The starting design is a nanobody (VHH) against an addiction module toxin of the RelE/StbE family from Nevskiaceae. Residues are numbered sequentially along each chain, not by an antibody scheme.

Target sequence: MKLRFTNRATRDLQRLRAFIADDNPLAARRKIDVLRRSIRTLLDQPQIGREIDQASGMRQWIAGDYVVRYFIDDQILTVNRIWHGKEERPALG

Starting nanobody: EVQLVESGGGLVQAGGSLRLSCVASGITLRNNITAWYRQPPGNERDWVATIGRIRPRYADSVKGRFTVSRDNAKNTLYLQMNSLEPEDTATYYCWDFHDEIWGQGTLVTVSS

The nanobody lies across several target strands and their connecting loops. In CDR2, T50 and R57 hydrogen-bond to the backbone of target A55 and Q54, respectively, while R53 forms a salt bridge with target D74. Binder I33, F97 and H98 gather around target F71, and binder E100 pairs with R8 on a target helix. All structures and binding effects described here are computed, not measured.

## Design 1

R57Q/F97P/D99S is predicted to weaken binding greatly. The model cannot place this variant reliably, so only the former contacts are informative. Binder R57 paired with target E51, F97 lay against target A55, S56 and F71, and D99 was peripheral. Losing a charge pair and an aromatic ring together could explain the result.

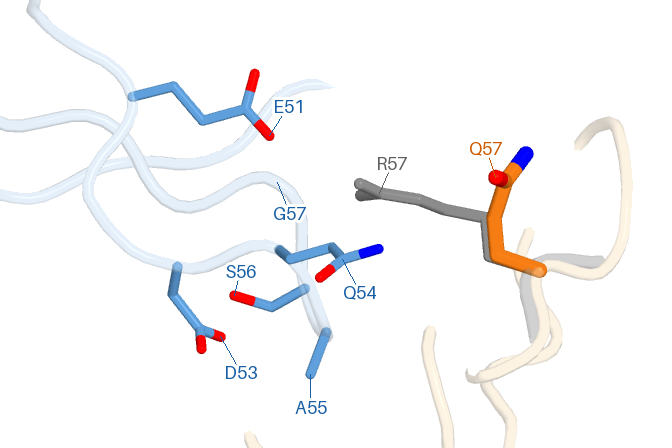
R57Q near target E51 and Q54, overlaid on the earlier pose, with the old side chain gray, the new one orange and target residues blue. Only one of the repeated predictions is pictured each time, with dashes for its possible hydrogen bonds; the description keeps to bonds found in a majority of the models.

## Design 2

For I33E/F97N/E100Q, the predicted effect is strongly negative, and no dependable binding arrangement emerges. Binder I33 and F97, both against target F71, become polar, and the new E33 could be repelled by target D73. Q100 also lacks the charge that paired E100 with target R8. Any of these could contribute.

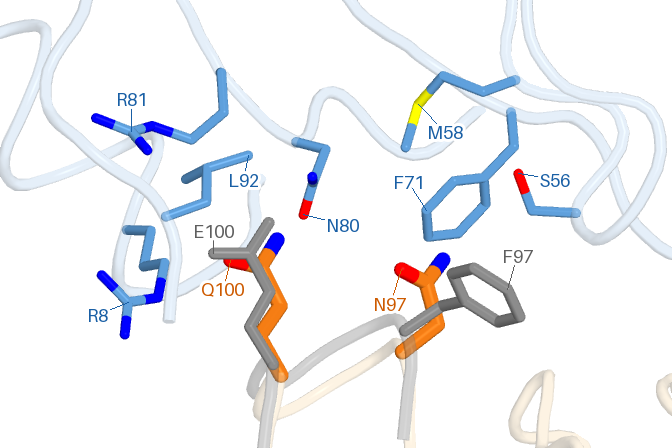
E100Q and F97N near target R8, N80 and F71, overlaid on the earlier pose.

## Design 3

Computed binding goes down sharply with T50S/G52L/H98W, and the binder's position becomes uncertain. Binder T50 loses a methyl group beside target A55, while larger side chains replace G52, near target D73, and H98, against target F71. Crowding is plausible but cannot be assigned to one site. The starting design remains the best so far.

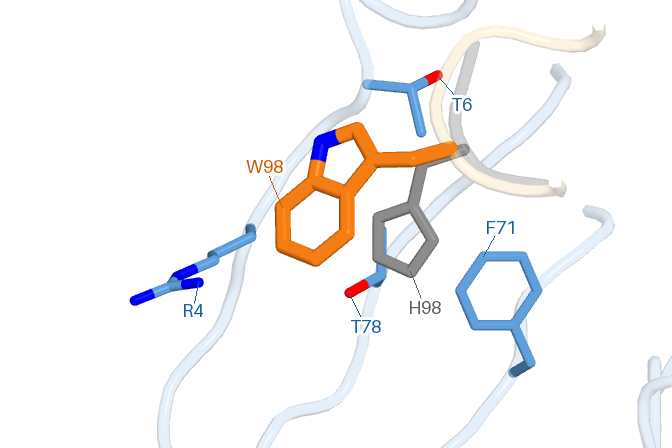
H98W near target T6, F71 and T78, overlaid on the earlier pose.

## Design 4

I54T/R57K/F97Y is predicted to be beneficial. Binder I54 only rested against target D74; T54 keeps that contact and hydrogen-bonds to target D73 through both side chain and backbone. K57 retains the bond to the target Q54 backbone but not the E51 salt bridge, and Y97 stays on target S56 and F71 while leaving A55. A hydroxyl seems well suited to the acidic D73–D74 pair, although its contribution is not isolated. All three substitutions are carried forward.

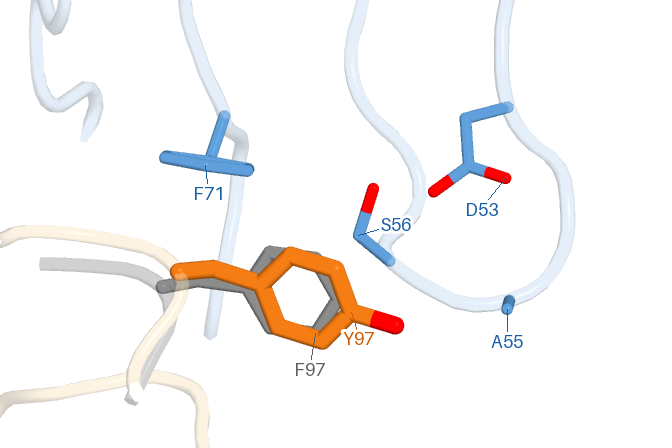
F97Y beside target A55, S56 and F71.

## Design 5

With N31D/P56L/H98N, computed binding goes up. Binder N98 contacts target F71, whereas H98 most recently lay on T6 and T78. D31 only grazes target R4, as N31 did, and position 56 makes no consistent contact before or after.

Nearby, binder R55 settles against target S56 and hydrogen-bonds to the Q54 and S56 backbone, while K57 gives up its Q54 bond and R53 loses some packing. Removing the proline may let CDR2 adjust, but this is an inference. This becomes the best design so far and the base for what follows.

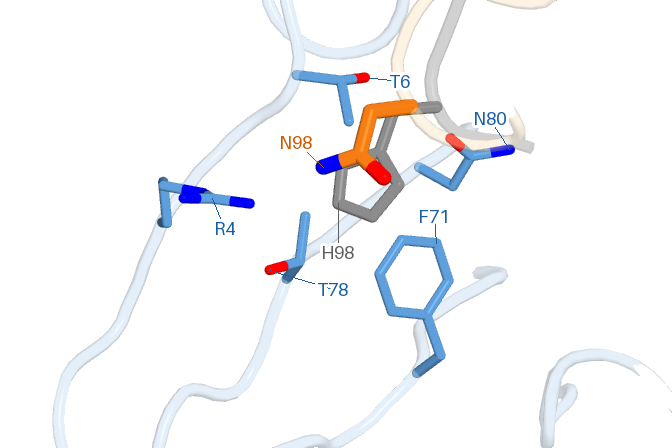
H98N among target T6, F71 and T78.

## Design 6

D99Y is predicted to be deleterious. Like D99, binder Y99 hydrogen-bonds to target N7, and it adds packing there and a backbone bond to target R8. These extra contacts do not explain the decline; the loss of negative charge near R8 might.

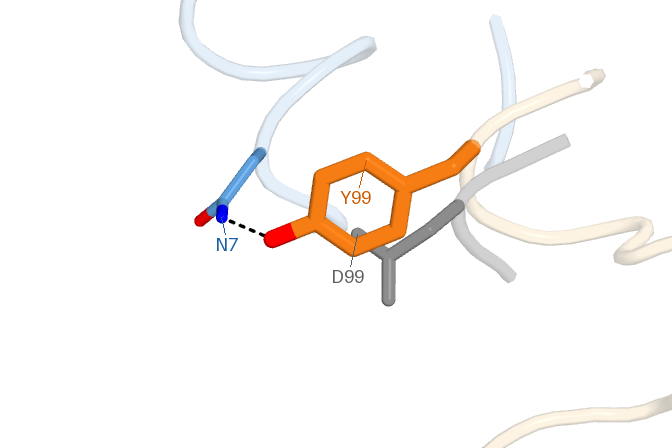
D99Y beside target N7.

## Design 7

R53K/K57S/N98Q has a large negative predicted effect. Binder K53 preserves the arginine's interactions with target D73 and D74, position 57 remains marginal, and Q98 reaches target T6 as well as F71. Binder R55 loses its bond to the target Q54 backbone, but these modest changes do not account for so steep a drop.

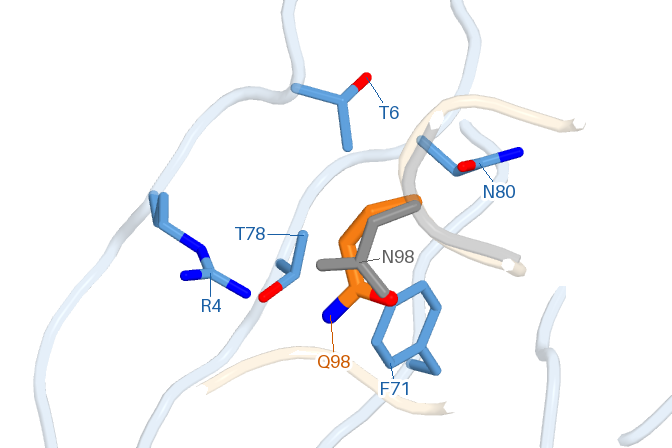
N98Q near target T6 and F71.

## Design 8

N32Q/G52D/Y97T is predicted to weaken binding substantially, leaving no trustworthy model of the complex. Binder N32 had no regular target contact. G52D puts an acid near target D73, and Y97T removes the ring lying on target S56, so repulsion and lost packing are both possible causes.

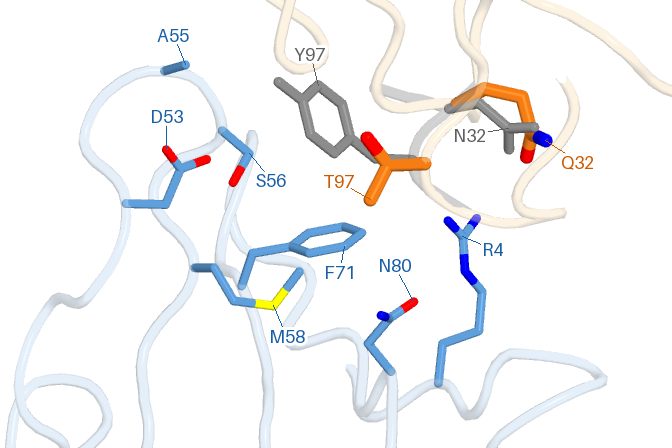
Y97T and N32Q with target S56, F71 and N80, overlaid on the earlier pose.

## Design 9

The predicted effect of G52F/R55D/D99N is severely negative, and the binder finds no convincing placement. The long guanidinium-tipped side chain of binder R55 served the backbone of target Q54, A55 and S56; aspartate is short and cannot donate such bonds. F52 also adds bulk near target D73, and N99 removes a charge beside target N7.

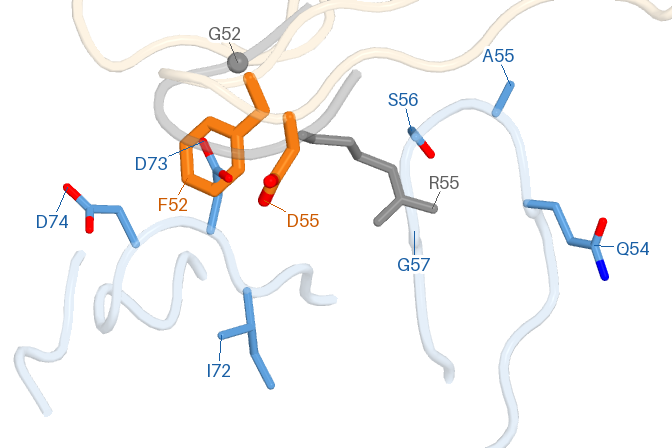
R55D and G52F near target Q54, S56 and D73, overlaid on the earlier pose.

## Design 10

T50W alone sends computed binding far down. Binder T50 fitted against target A55 and hydrogen-bonded to its backbone, whereas the tryptophan variant cannot be positioned with confidence. The indole is probably too large for this close approach, and it lacks the hydroxyl.

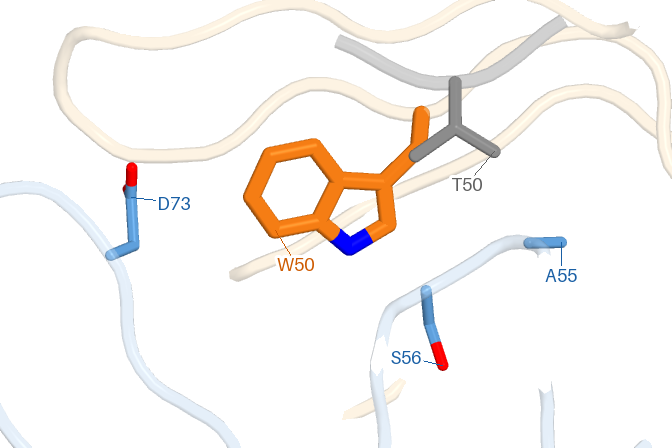
T50W near target A55, S56 and D73.

## Design 11

T54Y is predicted to weaken binding. Binder Y54 keeps the backbone bond to target D73 and the packing on D74, but loses the threonine's side-chain bonds to D73 and the D74 backbone. Its hydroxyl presumably sits too far out to substitute. Binder D99 also loses its bond to target N7.

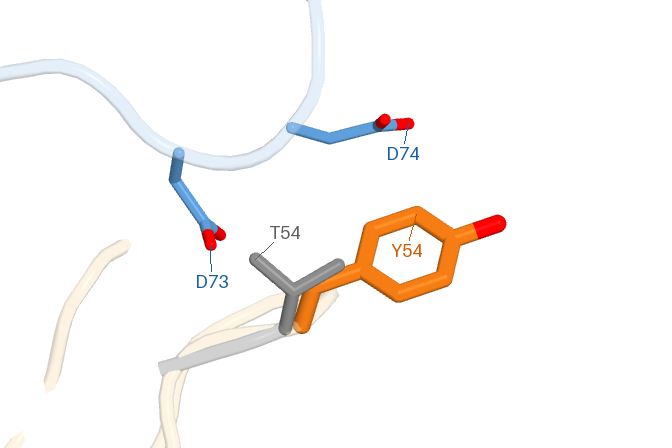
T54Y beside target D73 and D74.

## Design 12

Y97I is predicted to be highly deleterious. Binder I97 still touches target S56 and additionally reaches M58, while the bond from binder D99 to target N7 disappears. Hydrophobic contact alone therefore seems insufficient: a branched side chain may fit this surface less well than a flat ring.

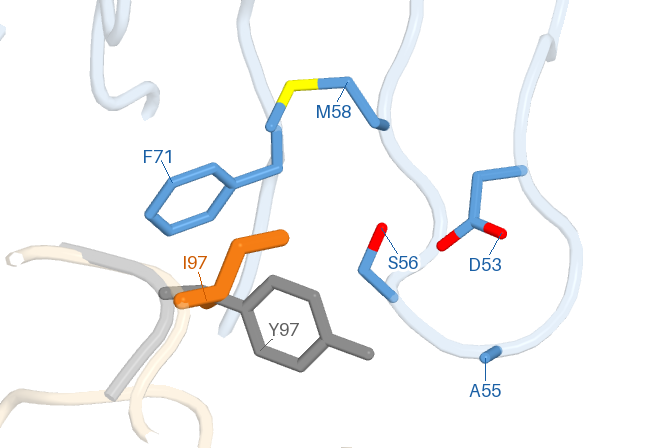
Y97I near target S56, M58 and F71.

## Design 13

Computed binding goes down steeply with T54P. Proline has neither a hydroxyl nor a backbone NH, and binder P54 only brushes target D73 and D74, without the threonine's hydrogen bonds. Binder R53 gains a backbone bond to D74, while D99 loses target N7. The larger penalty than for T54Y suggests that the backbone at position 54 matters too.

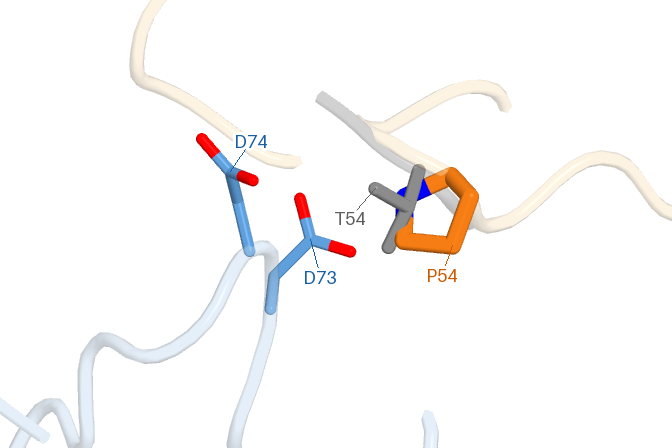
T54P beside target D73 and D74.

## Design 14

For R53Y/T54S/R55K, the predicted effect is markedly negative. Binder Y53 cannot form the salt bridge with target D74, and S54 keeps the bonds to D73 but loses contact with D74. K55 still lies on target S56 without the arginine's bonds to the Q54–S56 backbone. Binder K57 regains target Q54 and D99 loses N7. A looser hold on both target segments is the likely explanation.

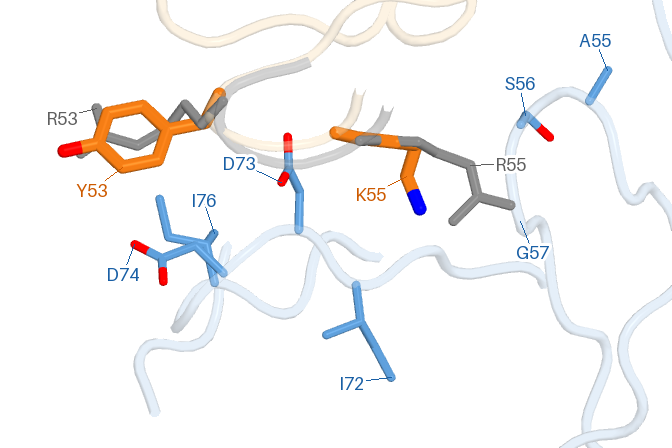
R55K and R53Y near target S56, D73 and D74.

## Design 15

D31E/T54R/Y97P is predicted to weaken binding greatly, and the binder shifts on the target. Binder E31 reaches target T6 and N7, R54 trades the threonine's hydroxyl bonds for a salt bridge with D74, and P97 touches target D53 as well as S56. Binder R53 loses its own D74 salt bridge and ends up near the like-charged target R4. The new contacts apparently do not offset this disruption and the missing ring.

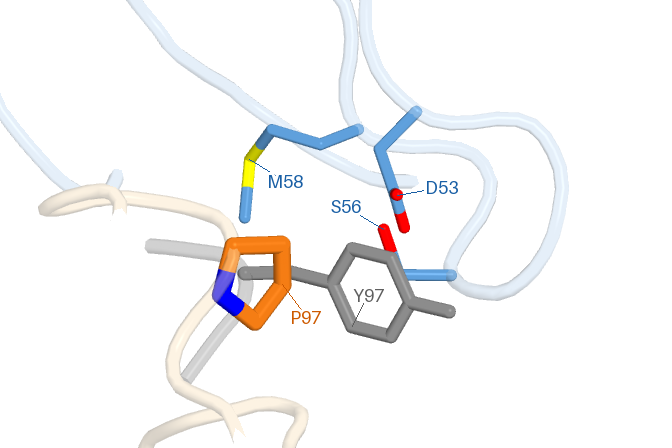
Y97P near target D53, S56 and M58, with the earlier binder overlaid on the new pose.

## Design 16

I33L is predicted to strengthen binding. Binder I33 lay against target F71 and D73; L33 keeps F71 and exchanges D73 for S56. Branching farther from the backbone may give a better fit and move nonpolar surface away from the acid. Binder N98 moves from target F71 to T6, and W102 gains target G93. The bond from binder D99 to target N7 is lost, so it appears dispensable. The substitution is kept.

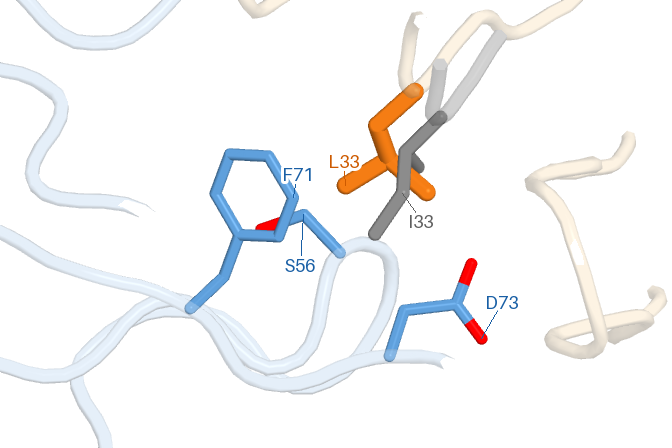
I33L among target S56, F71 and D73.

## What the predictions favor

Design 16 is the best overall. It carries N31D/I33L/I54T/P56L/R57K/F97Y/H98N, has a confidently modelled interface, and is predicted to bind far better than the starting design.

Final nanobody: EVQLVESGGGLVQAGGSLRLSCVASGITLRDNLTAWYRQPPGNERDWVATIGRTRLKYADSVKGRFTVSRDNAKNTLYLQMNSLEPEDTATYYCWDYNDEIWGQGTLVTVSS

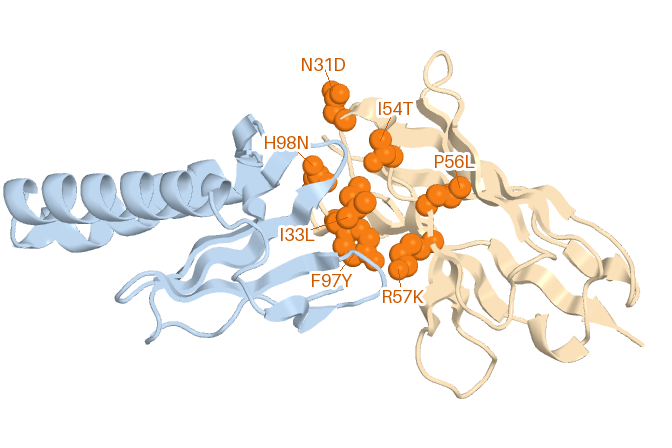
The final complex, with the target pale blue, the binder pale orange and side chains that differ from the start as orange spheres.

At the acidic target pair D73–D74, the predictions favor a basic residue at binder position 53 and a short hydroxyl-bearing residue with a free backbone NH at 54, supplied here by arginine and threonine. Along target Q54–S56, they favor side chains that hydrogen-bond to exposed backbone: compact T50 and long R55. The surface formed by target S56, M58 and F71 suits leucine at 33 and an aromatic ring at 97. On the basic side, binder E100 pairs with target R8 and R81, and D99 is preferred to tyrosine. Framework residues W47 and W102 add packing on target A55 and G93.

Single substitutions argue against tryptophan at 50, proline or tyrosine at 54, and isoleucine at 97. Replacing G52, R53, R55 or E100 also looks unfavorable, although that evidence comes only from combined substitutions. Overall, the predictions favor well-fitted side chains that preserve the CDR2 hydrogen bonds over those that merely touch more of the target.